Student: This site on a Paenibacillus dehydrogenase offers a strand with backbone groups available for hydrogen bonding, flanked by a helix and a loop that mix greasy and polar side chains. How does a 63-residue minibinder satisfy both kinds of chemistry?

The target is: MHISLQGLRLLLVGGSGTLGGCLLEKMLQEGAIVAATYNQTPIHITENHMGIQDRLHVGHLDVTNTELLDESLQVLMDGLEWVDGLVFNAGIINDASFDEMSYAQWREVMQVNLDGAFLVSQKVSQLMKARGRGKIIHVSSYRGIVGSSQQSNYAASKAGLNALTKSMARELGSFGIAVNAICPGFMRTNLNRHHAGKYQKALEESLLSRISTPEETANFILYLLSEHVANVSGQIFQMDSRG

The starting binder is: SVEEDMKELEEIAEQIKKAAKKNGKIAPGWHISIYRSKKNPSEYFLVLRVAIRPMTEEEKKKA

Backbone model:
């Protein structure tokens, strides 16, 4: 079986990070037309992207600018025309101990990770309803399942995203729209290479004595977006071997 | 390089947003599309699209 996304029109919100960049590369390699966004860190465009005619659109999107969000999304849709799939991968952390976390630190994370997912998914689902089909994938986290010390805002936002995924699946299924969440496990990135304790703990907690790669998480997301998956919705997929 | 060209065009997009605000307008979003010439495959186009509209009364109060 070959996983092809040929001709699928995908909106990738958060295309510049380790997983986002991996997703973008693989989506384009498999024949998708992609509108990819960033907020703070620009997407790196390379010669690999230049061999992909008429299939890459790059834009800036701040999901917290709620007054303009619908219009900003519509500008991205100018290049995409319609949306077959949404991958919401935007997210931030702003860690503090629970006792010292300010309301501003709490609100900021909730606004991006949960409110942003809601607002973008709401707009995109309206477009998908008009076509009677679509696939929405929320990139959540293992921390949304188990919690995390010093990350009550992040963990709450991702747990809320899991619940939102399930509710949307129940409501949107009659319109031919599937909604799922991916909870990536610990992945080695440039940002976390120096956190040997977190890596070792992830290994110790893993039933298979390994950690996940961005590539295998991205491949699973691509599979869910493909024509090979028709009857999977409302699911929260934990993408590692931690119990 | 294409990366340098993209950075330059993103900077131009931000300048257009600033100019729009000075003229009582707002730029809700932009994107850059990458096209390879069908006539000459060794050439490419970077196309910047910027949406511009007048500010609402509420937006004027916040500006």
């Amino acid at each position: 079986m070959h996983i092809s996304l040929q001709g699928l029109r995908l909106l990738l919100v958060g295309g510049s990070g380790t997983l986002g960049g991996c997703l973008l590369e693989k989506m384009l390699q498999e024949g998708a037309i992609v509108a990819a966004t960033y907020n703070q860190t620009p997407i790196h465009i390379t010669e690999n992207h230049m061999g992909i005619q008429d299939r890459l659109h790059v834009g800036h999107l701040d999901v917290t600018n709620t007054e303009l969000l619908d219009e900003s999304l519509q500008v991205l849709m100018d290049g995409l025309e319609w949306v077959d799939g949404l991958v919401f991968n935007a997210g931030i952390i702003n860690d503090a101990s629970f006792d010292e976390m300010s309301y501003a630190q709490w609100r900021e994370v909730m606004q991006v990770n949960l409110d942003g997912a809601f607002l973008v998914s709401q707009k995109v689902s309206q477009l998908m309803k008009a076509r009677g089909r679509g696939k929405i994938i929320h990139v959540s986290s293992y921390r949304g399942i188990v919690g995390s010390s010093q990350q009550s805002n992040y963990a709450a936002s991702k747990a809320g995203l899991n619940a939102l995924t399930k509710s949307m699946a129940r409501e949107l299924g009659s319109f031919g729209i599937a909604v799922n969440a991916i909870c990536p496990g610990f992945m080695r990135t440039n940002l976390n290479r120096h956190h040997a304790g977190k890596y070792q703990k992830a290994l110790e907690e893993s039933l298979l004595s390994r950690i996940s790669t961005p590539e295998e998480t991205a491949n699973f997301i691509l599979y869910l977006l493909s024509e090979h998956v028709a009857n999977v919705s409302g699911q929260i997929f934990q993408m590692d071997s931690r119990g | 390089s294409v990366e340098e060209d993209m950075k330059e065009l993103e900077e131009i997009a931000e300048q257009i947003k600033k100019a729009a605000k000075k003229n009582g307008k707002i730029a809700p979003g932009w994107h850059i599309s990458i096209y390879r010439s069908k006539k000459n495959p060794s050439e490419y186009f970077l196309v910047l699209r910027v949406a511009i509209r007048p500010m609402t009364e509420e937006e004027k109060k916040k500006a």

Tutor: The binder lays its first strand alongside the target's, pairing I32 with target V58 and I34 with target L56. Its first helix meets the target loop around H44 and I45. Every structure and effect here is computed, and none is confirmed by experiment. We compare each mutant with the baseline, the best design up to that point.

Student: Does R36I, in the binder's first strand, gain or lose affinity?

Tutor: It gains a great deal in the prediction and becomes the baseline. Arginine lies against target M50 and hydrogen-bonds to its backbone. Isoleucine gives up that bond but keeps the nonpolar contact. A compact, strand-favoring side chain probably suits this greasy spot better than a long, charged one.

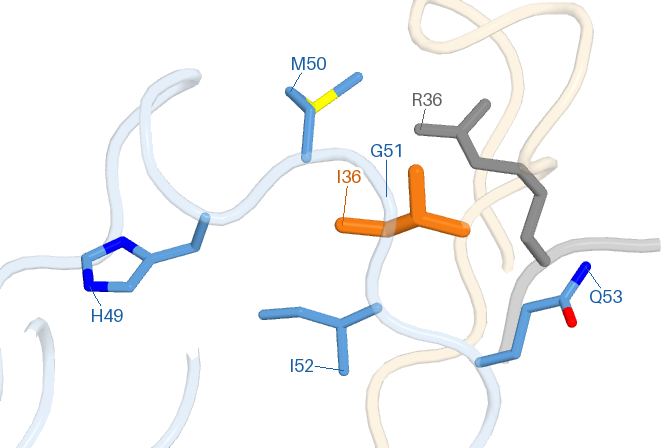
R36I near target M50 and I52, with the old side chain gray, the new one orange and the target's residues blue. These views use one predicted model apiece and draw its polar contacts as dashes; the text counts only contacts that most of the models share.

Student: Is H31Y, in the same strand, a weaker or stronger partner?

Tutor: Stronger, the prediction says, so it is carried forward. Histidine touches target H57 and hydrogen-bonds to the backbone of target V75. Tyrosine loses that bond, but spans H57 and the target helix at V75 and G79, while binder A51 also reaches V75. The larger ring seems to cover the space between strand and helix better.

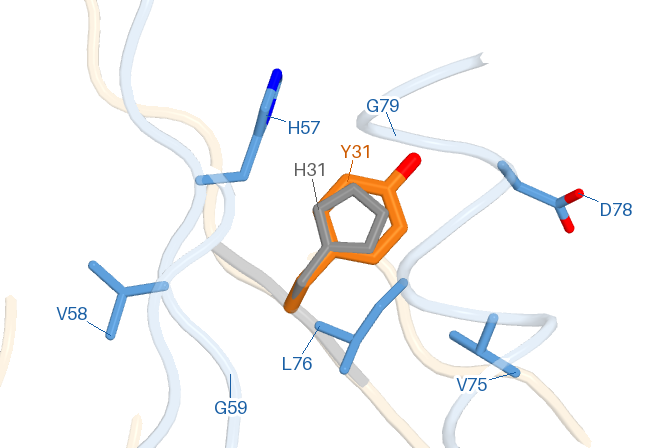
H31Y with target H57, V75 and G79.

Student: What happens to binding with Y31S?

Tutor: It is predicted to fall sharply, so tyrosine stays. Serine only grazes the target, and the ring's contacts with H57 and G79 vanish. Binder A51 also loses its contact with target V75. Serine, histidine and tyrosine rank in order of size, suggesting that surface coverage matters here.

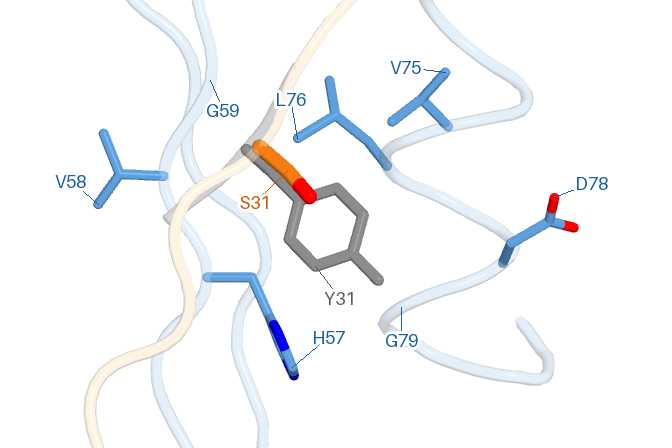
Y31S with target H57, V75, L76 and G79.

Student: Does P28H/I34W gain or lose affinity?

Tutor: It loses heavily in the model and is dropped. In the binder's loop, histidine keeps proline's contacts with target E71 and S72. In the strand, tryptophan still touches target I45, but trades L56 for H49, I52 and Q53, and its backbone pairs with D54 instead of L56. Its bulk may disturb the strand pairing, though neither change is tested alone.

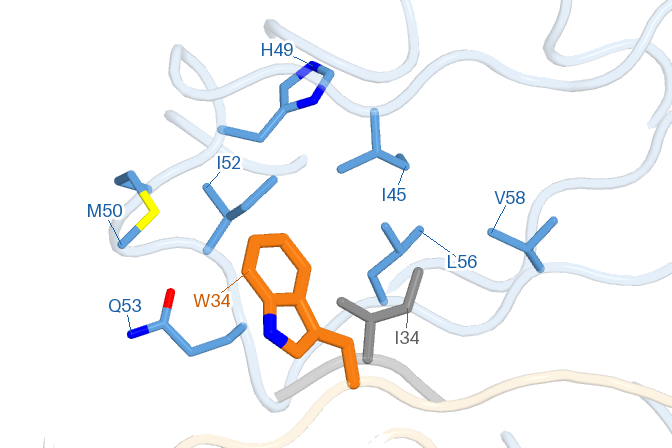
I34W with target I45, H49, I52, Q53 and L56.

Student: Is A51P, in a binder loop, a weaker or stronger partner?

Tutor: Apparently neither, by prediction, and the baseline stands. Alanine and proline both rest against target V75, so either small nonpolar residue seems adequate.

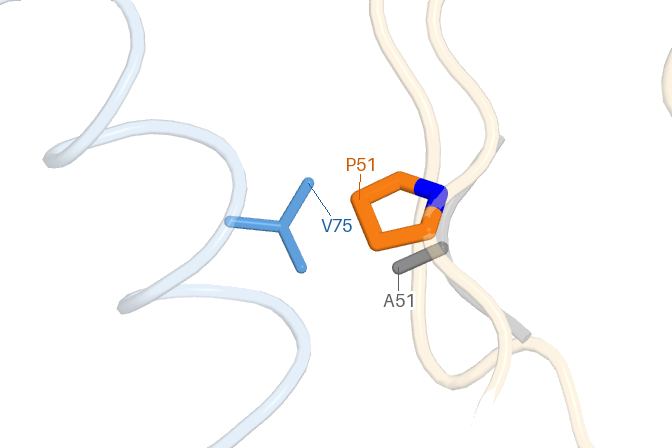
A51P beside target V75.

Student: What happens to binding with E3N/K38P?

Tutor: It is expected to rise, and both changes join the baseline. In the first helix, asparagine keeps glutamate's hydrogen bond and contact with target H44, then adds contact with I45 and a bond to its backbone. In the loop after the first strand, proline touches target Q53 as lysine does. Binder I34 also gains target V58, and binder Y35 gains Q53. The amide may fit better, or proline may stiffen the loop, but we cannot divide the credit.

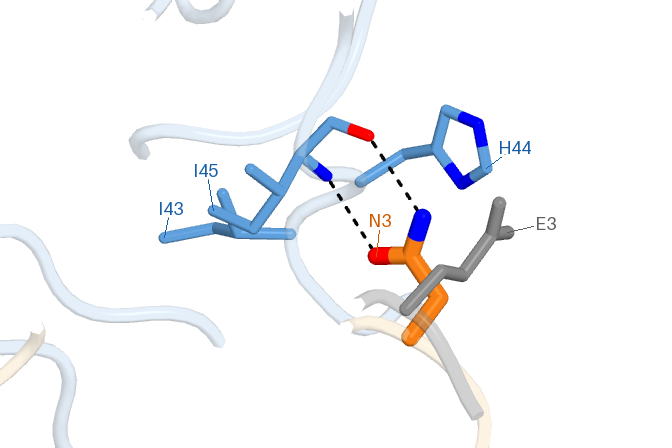
E3N with target I43, H44 and I45.

Student: Does I36P gain or lose affinity?

Tutor: It loses predicted affinity, so isoleucine stays. In the current baseline, I36 nestles against target I52 and pairs its backbone with Q53. Proline merely brushes this loop, and binder Y35 loses Q53 too. Proline has no backbone NH and fits strands poorly, which plausibly loosens this end of the pairing.

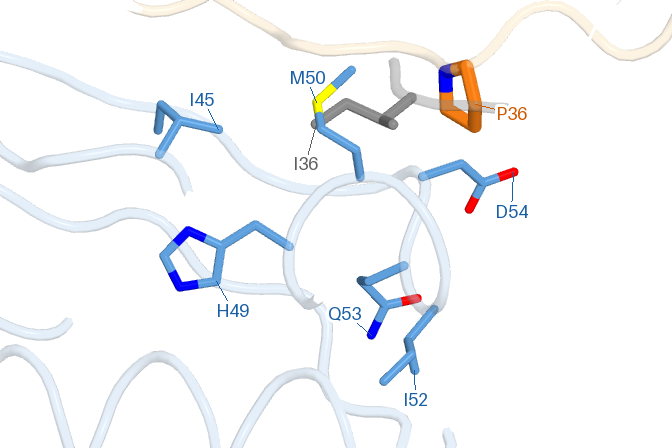
I36P with target M50, I52, Q53 and D54.

Student: Is K7A/F45L a weaker or stronger partner?

Tutor: The model suggests neither, and the pair is not kept. Position 7 is in the binder's first helix and position 45 in its second strand, and neither touches the target consistently before or after. Binder I34 loses target I52 at no evident cost.

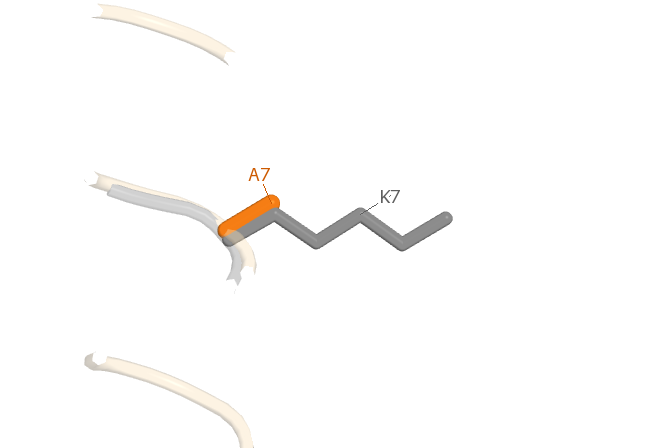
K7A, with no target residue close enough to draw.

Student: What happens to binding with S37I, just past the first strand?

Tutor: It likely goes down, so serine stays. Serine only skims target G51, and isoleucine finds no lasting partner. Binder P38 loses target Q53, and binder I34 loses I52 and V58. A bulky, branched residue may reshape this loop, though its own contacts explain little.

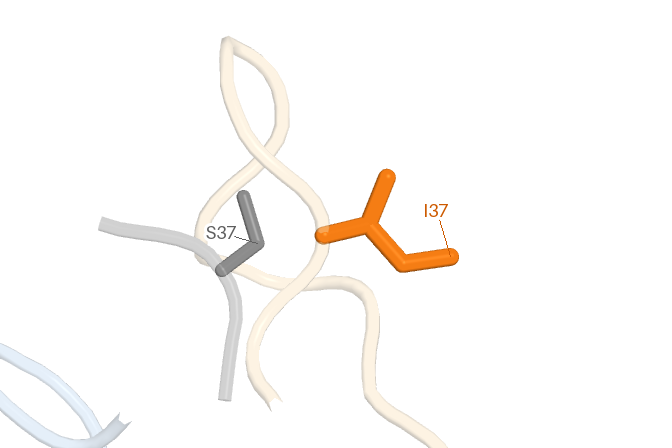
S37I, with the old binder laid onto the new pose and no target residue close enough to draw.

Student: Does I26V gain or lose affinity?

Tutor: Neither; predicted affinity is conserved, and the baseline stands. This binder loop residue meets target L68 either way, so isoleucine's extra carbon appears dispensable.

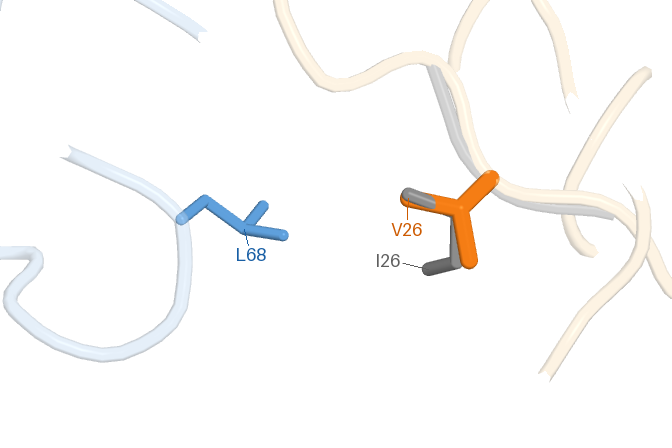
I26V beside target L68.

Student: Is I26V/I34V a weaker or stronger partner?

Tutor: Neither, as modelled, so both isoleucines remain. V26 again touches target L68. Binder I34 reaches target I45, I52, L56 and V58, whereas valine keeps just L56, including the backbone pairing. That suggests the pairing matters more than the wider side-chain reach.

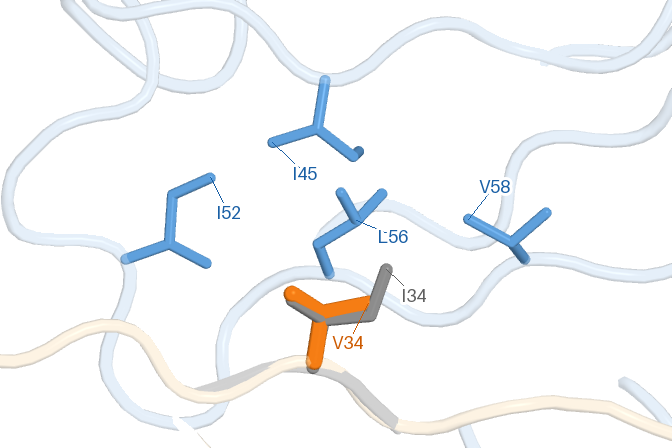
I34V with target I45, I52, L56 and V58.

Student: What happens to binding with A19E?

Tutor: It likely stays put, and the change is not adopted. This position in the first helix has no persistent target contact as alanine or glutamate, so the added charge has no obvious partner.

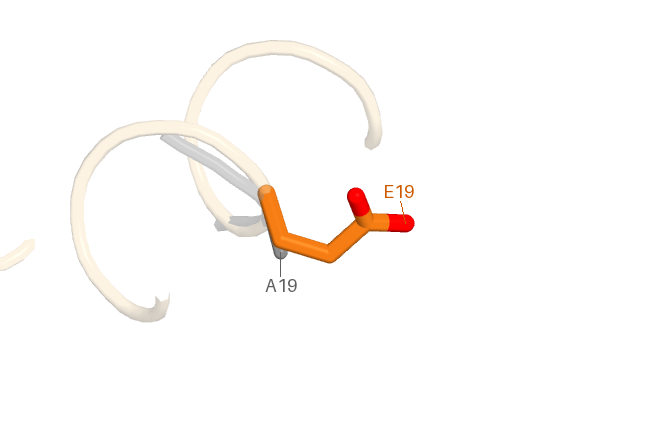
A19E, with no target residue near enough to show.

Student: Does K7A by itself gain or lose affinity?

Tutor: Neither, in the prediction, and lysine stays. Neither side chain engages the target steadily, and the result agrees with the earlier K7A/F45L mutant.

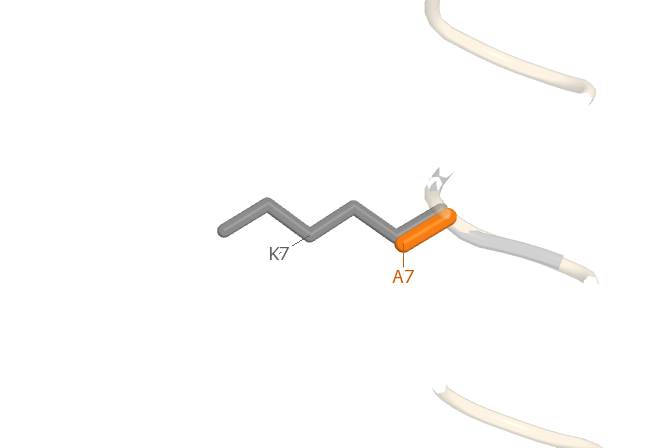
K7A, without any target residue in drawing range.

Student: Is P41M, in the loop between the binder's strands, a weaker or stronger partner?

Tutor: It is computed to be about equal, so proline remains. Proline touches target M50. Methionine extends to T46 and E47 as well, and binder S37 gains a backbone bond with target G51. The added contacts bring no clear benefit, perhaps because holding a flexible side chain still has its own cost.

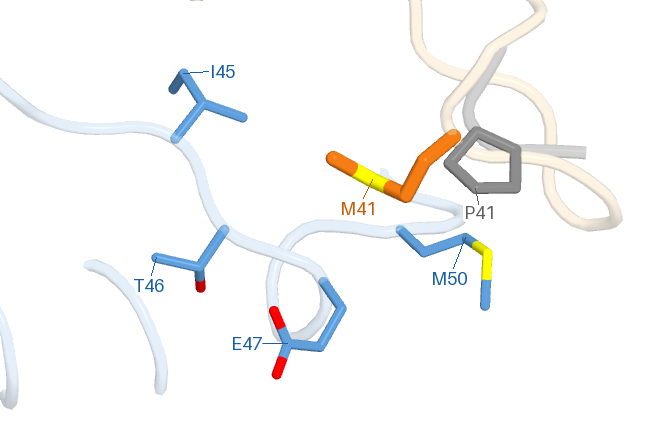
P41M with target T46, E47 and M50.

Student: What happens to binding with W30Y, in the first strand?

Tutor: It is expected to drop, so tryptophan stays. Tryptophan lies across target Y38, G59 and H60. Tyrosine keeps H60 and hydrogen-bonds to Y38, but no longer covers Y38 or G59, and binder I34 and Y35 lose contacts farther along. The new bond apparently cannot replace the broad double ring.

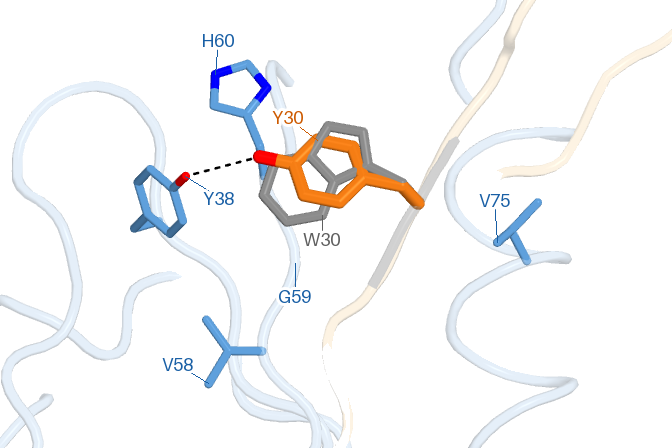
W30Y with target Y38, G59 and H60.

Student: Does W30K gain or lose affinity?

Tutor: It suffers a large predicted loss and is discarded. Lysine makes only glancing contact with target G59, H60 and V75, and both it and binder E10 fail to lie against target Y38. Binder Y31 picks up target L76, without rescuing the mutant. The order of tryptophan, tyrosine, then lysine suggests that flat aromatic area matters, helped by glycine leaving room for a ring.

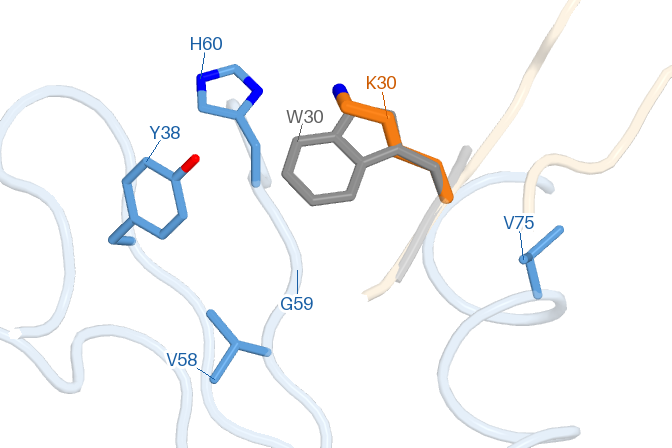
W30K with target Y38, G59, H60 and V75.

Student: Is I26F a weaker or stronger partner?

Tutor: Weaker, according to the model, so isoleucine stays. Both residues touch target L68, and the contacts do not explain the loss. Since valine is tolerated, this loop position may prefer a compact, branched side chain to a ring.

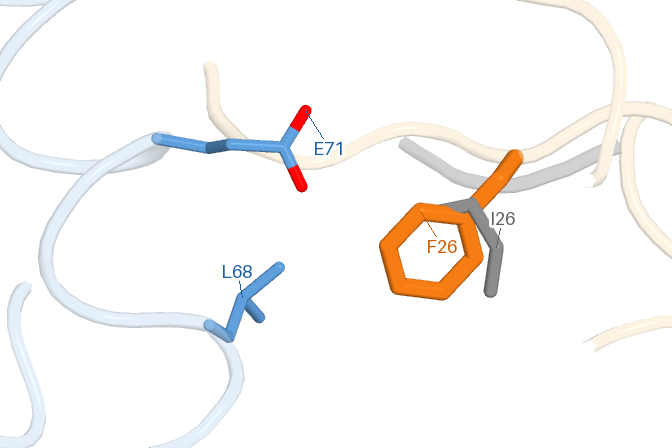
I26F with target L68 and E71.

Student: What happens to binding with I34V/F45L?

Tutor: It likely holds level, and the baseline stands. Valine again keeps target L56 and its backbone pairing while giving up I45, I52 and V58. Binder position 45 has no steady contact with either side chain. Binder I36 loses its backbone bond with target Q53, so that bond alone may not explain the earlier I36P loss.

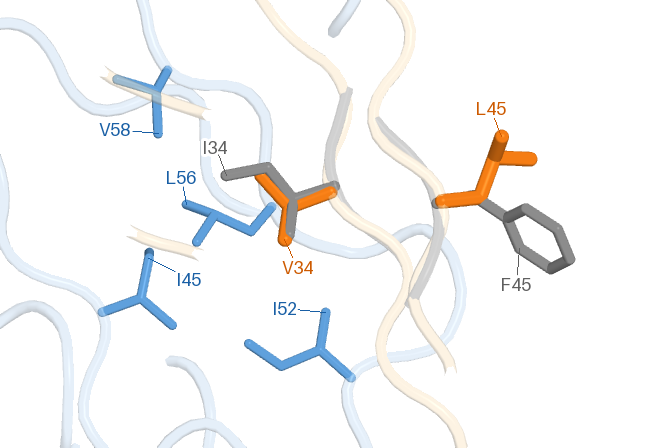
I34V/F45L with target I45, I52, L56 and V58.

Student: Which design comes out best overall?

Tutor: E3N/H31Y/R36I/K38P, which has a confidently modelled interface and is predicted to bind far better than the start.

Its sequence is: SVNEDMKELEEIAEQIKKAAKKNGKIAPGWYISIYISPKNPSEYFLVLRVAIRPMTEEEKKKA

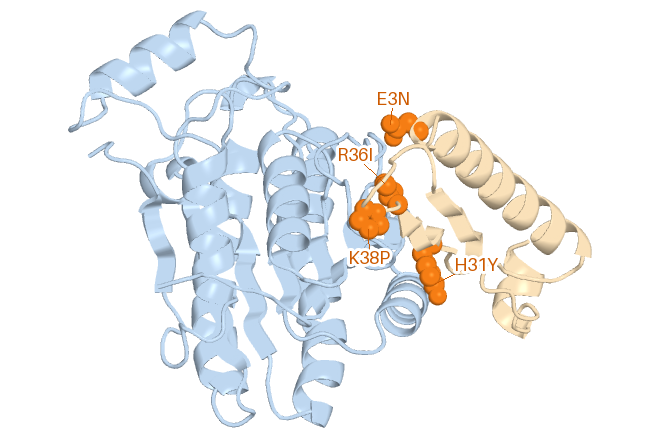
The final complex, with the target pale blue, the binder pale orange and side chains that differ from the start as orange spheres.

Student: So what does this target want from a binder?

Tutor: The predictions favor a strand paired with target L56 and V58, carrying large aromatic residues at one end: tryptophan at binder position 30 over target Y38, G59 and H60, and tyrosine at 31 against target H57, V75 and G79. They favor branched nonpolar residues elsewhere, with isoleucine at 36 by the target's M50 and I52 loop, and isoleucine or valine at 34 and 26. Asparagine at 3 and proline at 38 help as a pair. The final model also shows salt bridges from binder R53 to target E71 and from binder K62 to target E67, though no mutant tests them.

The predictions argue against smaller residues at 30 or 31, arginine or proline at 36, isoleucine at 37 and phenylalanine at 26, as well as histidine at 28 combined with tryptophan at 34. Positions 7, 19, 41, 45 and 51 tolerate the changes tried, with no clear gain.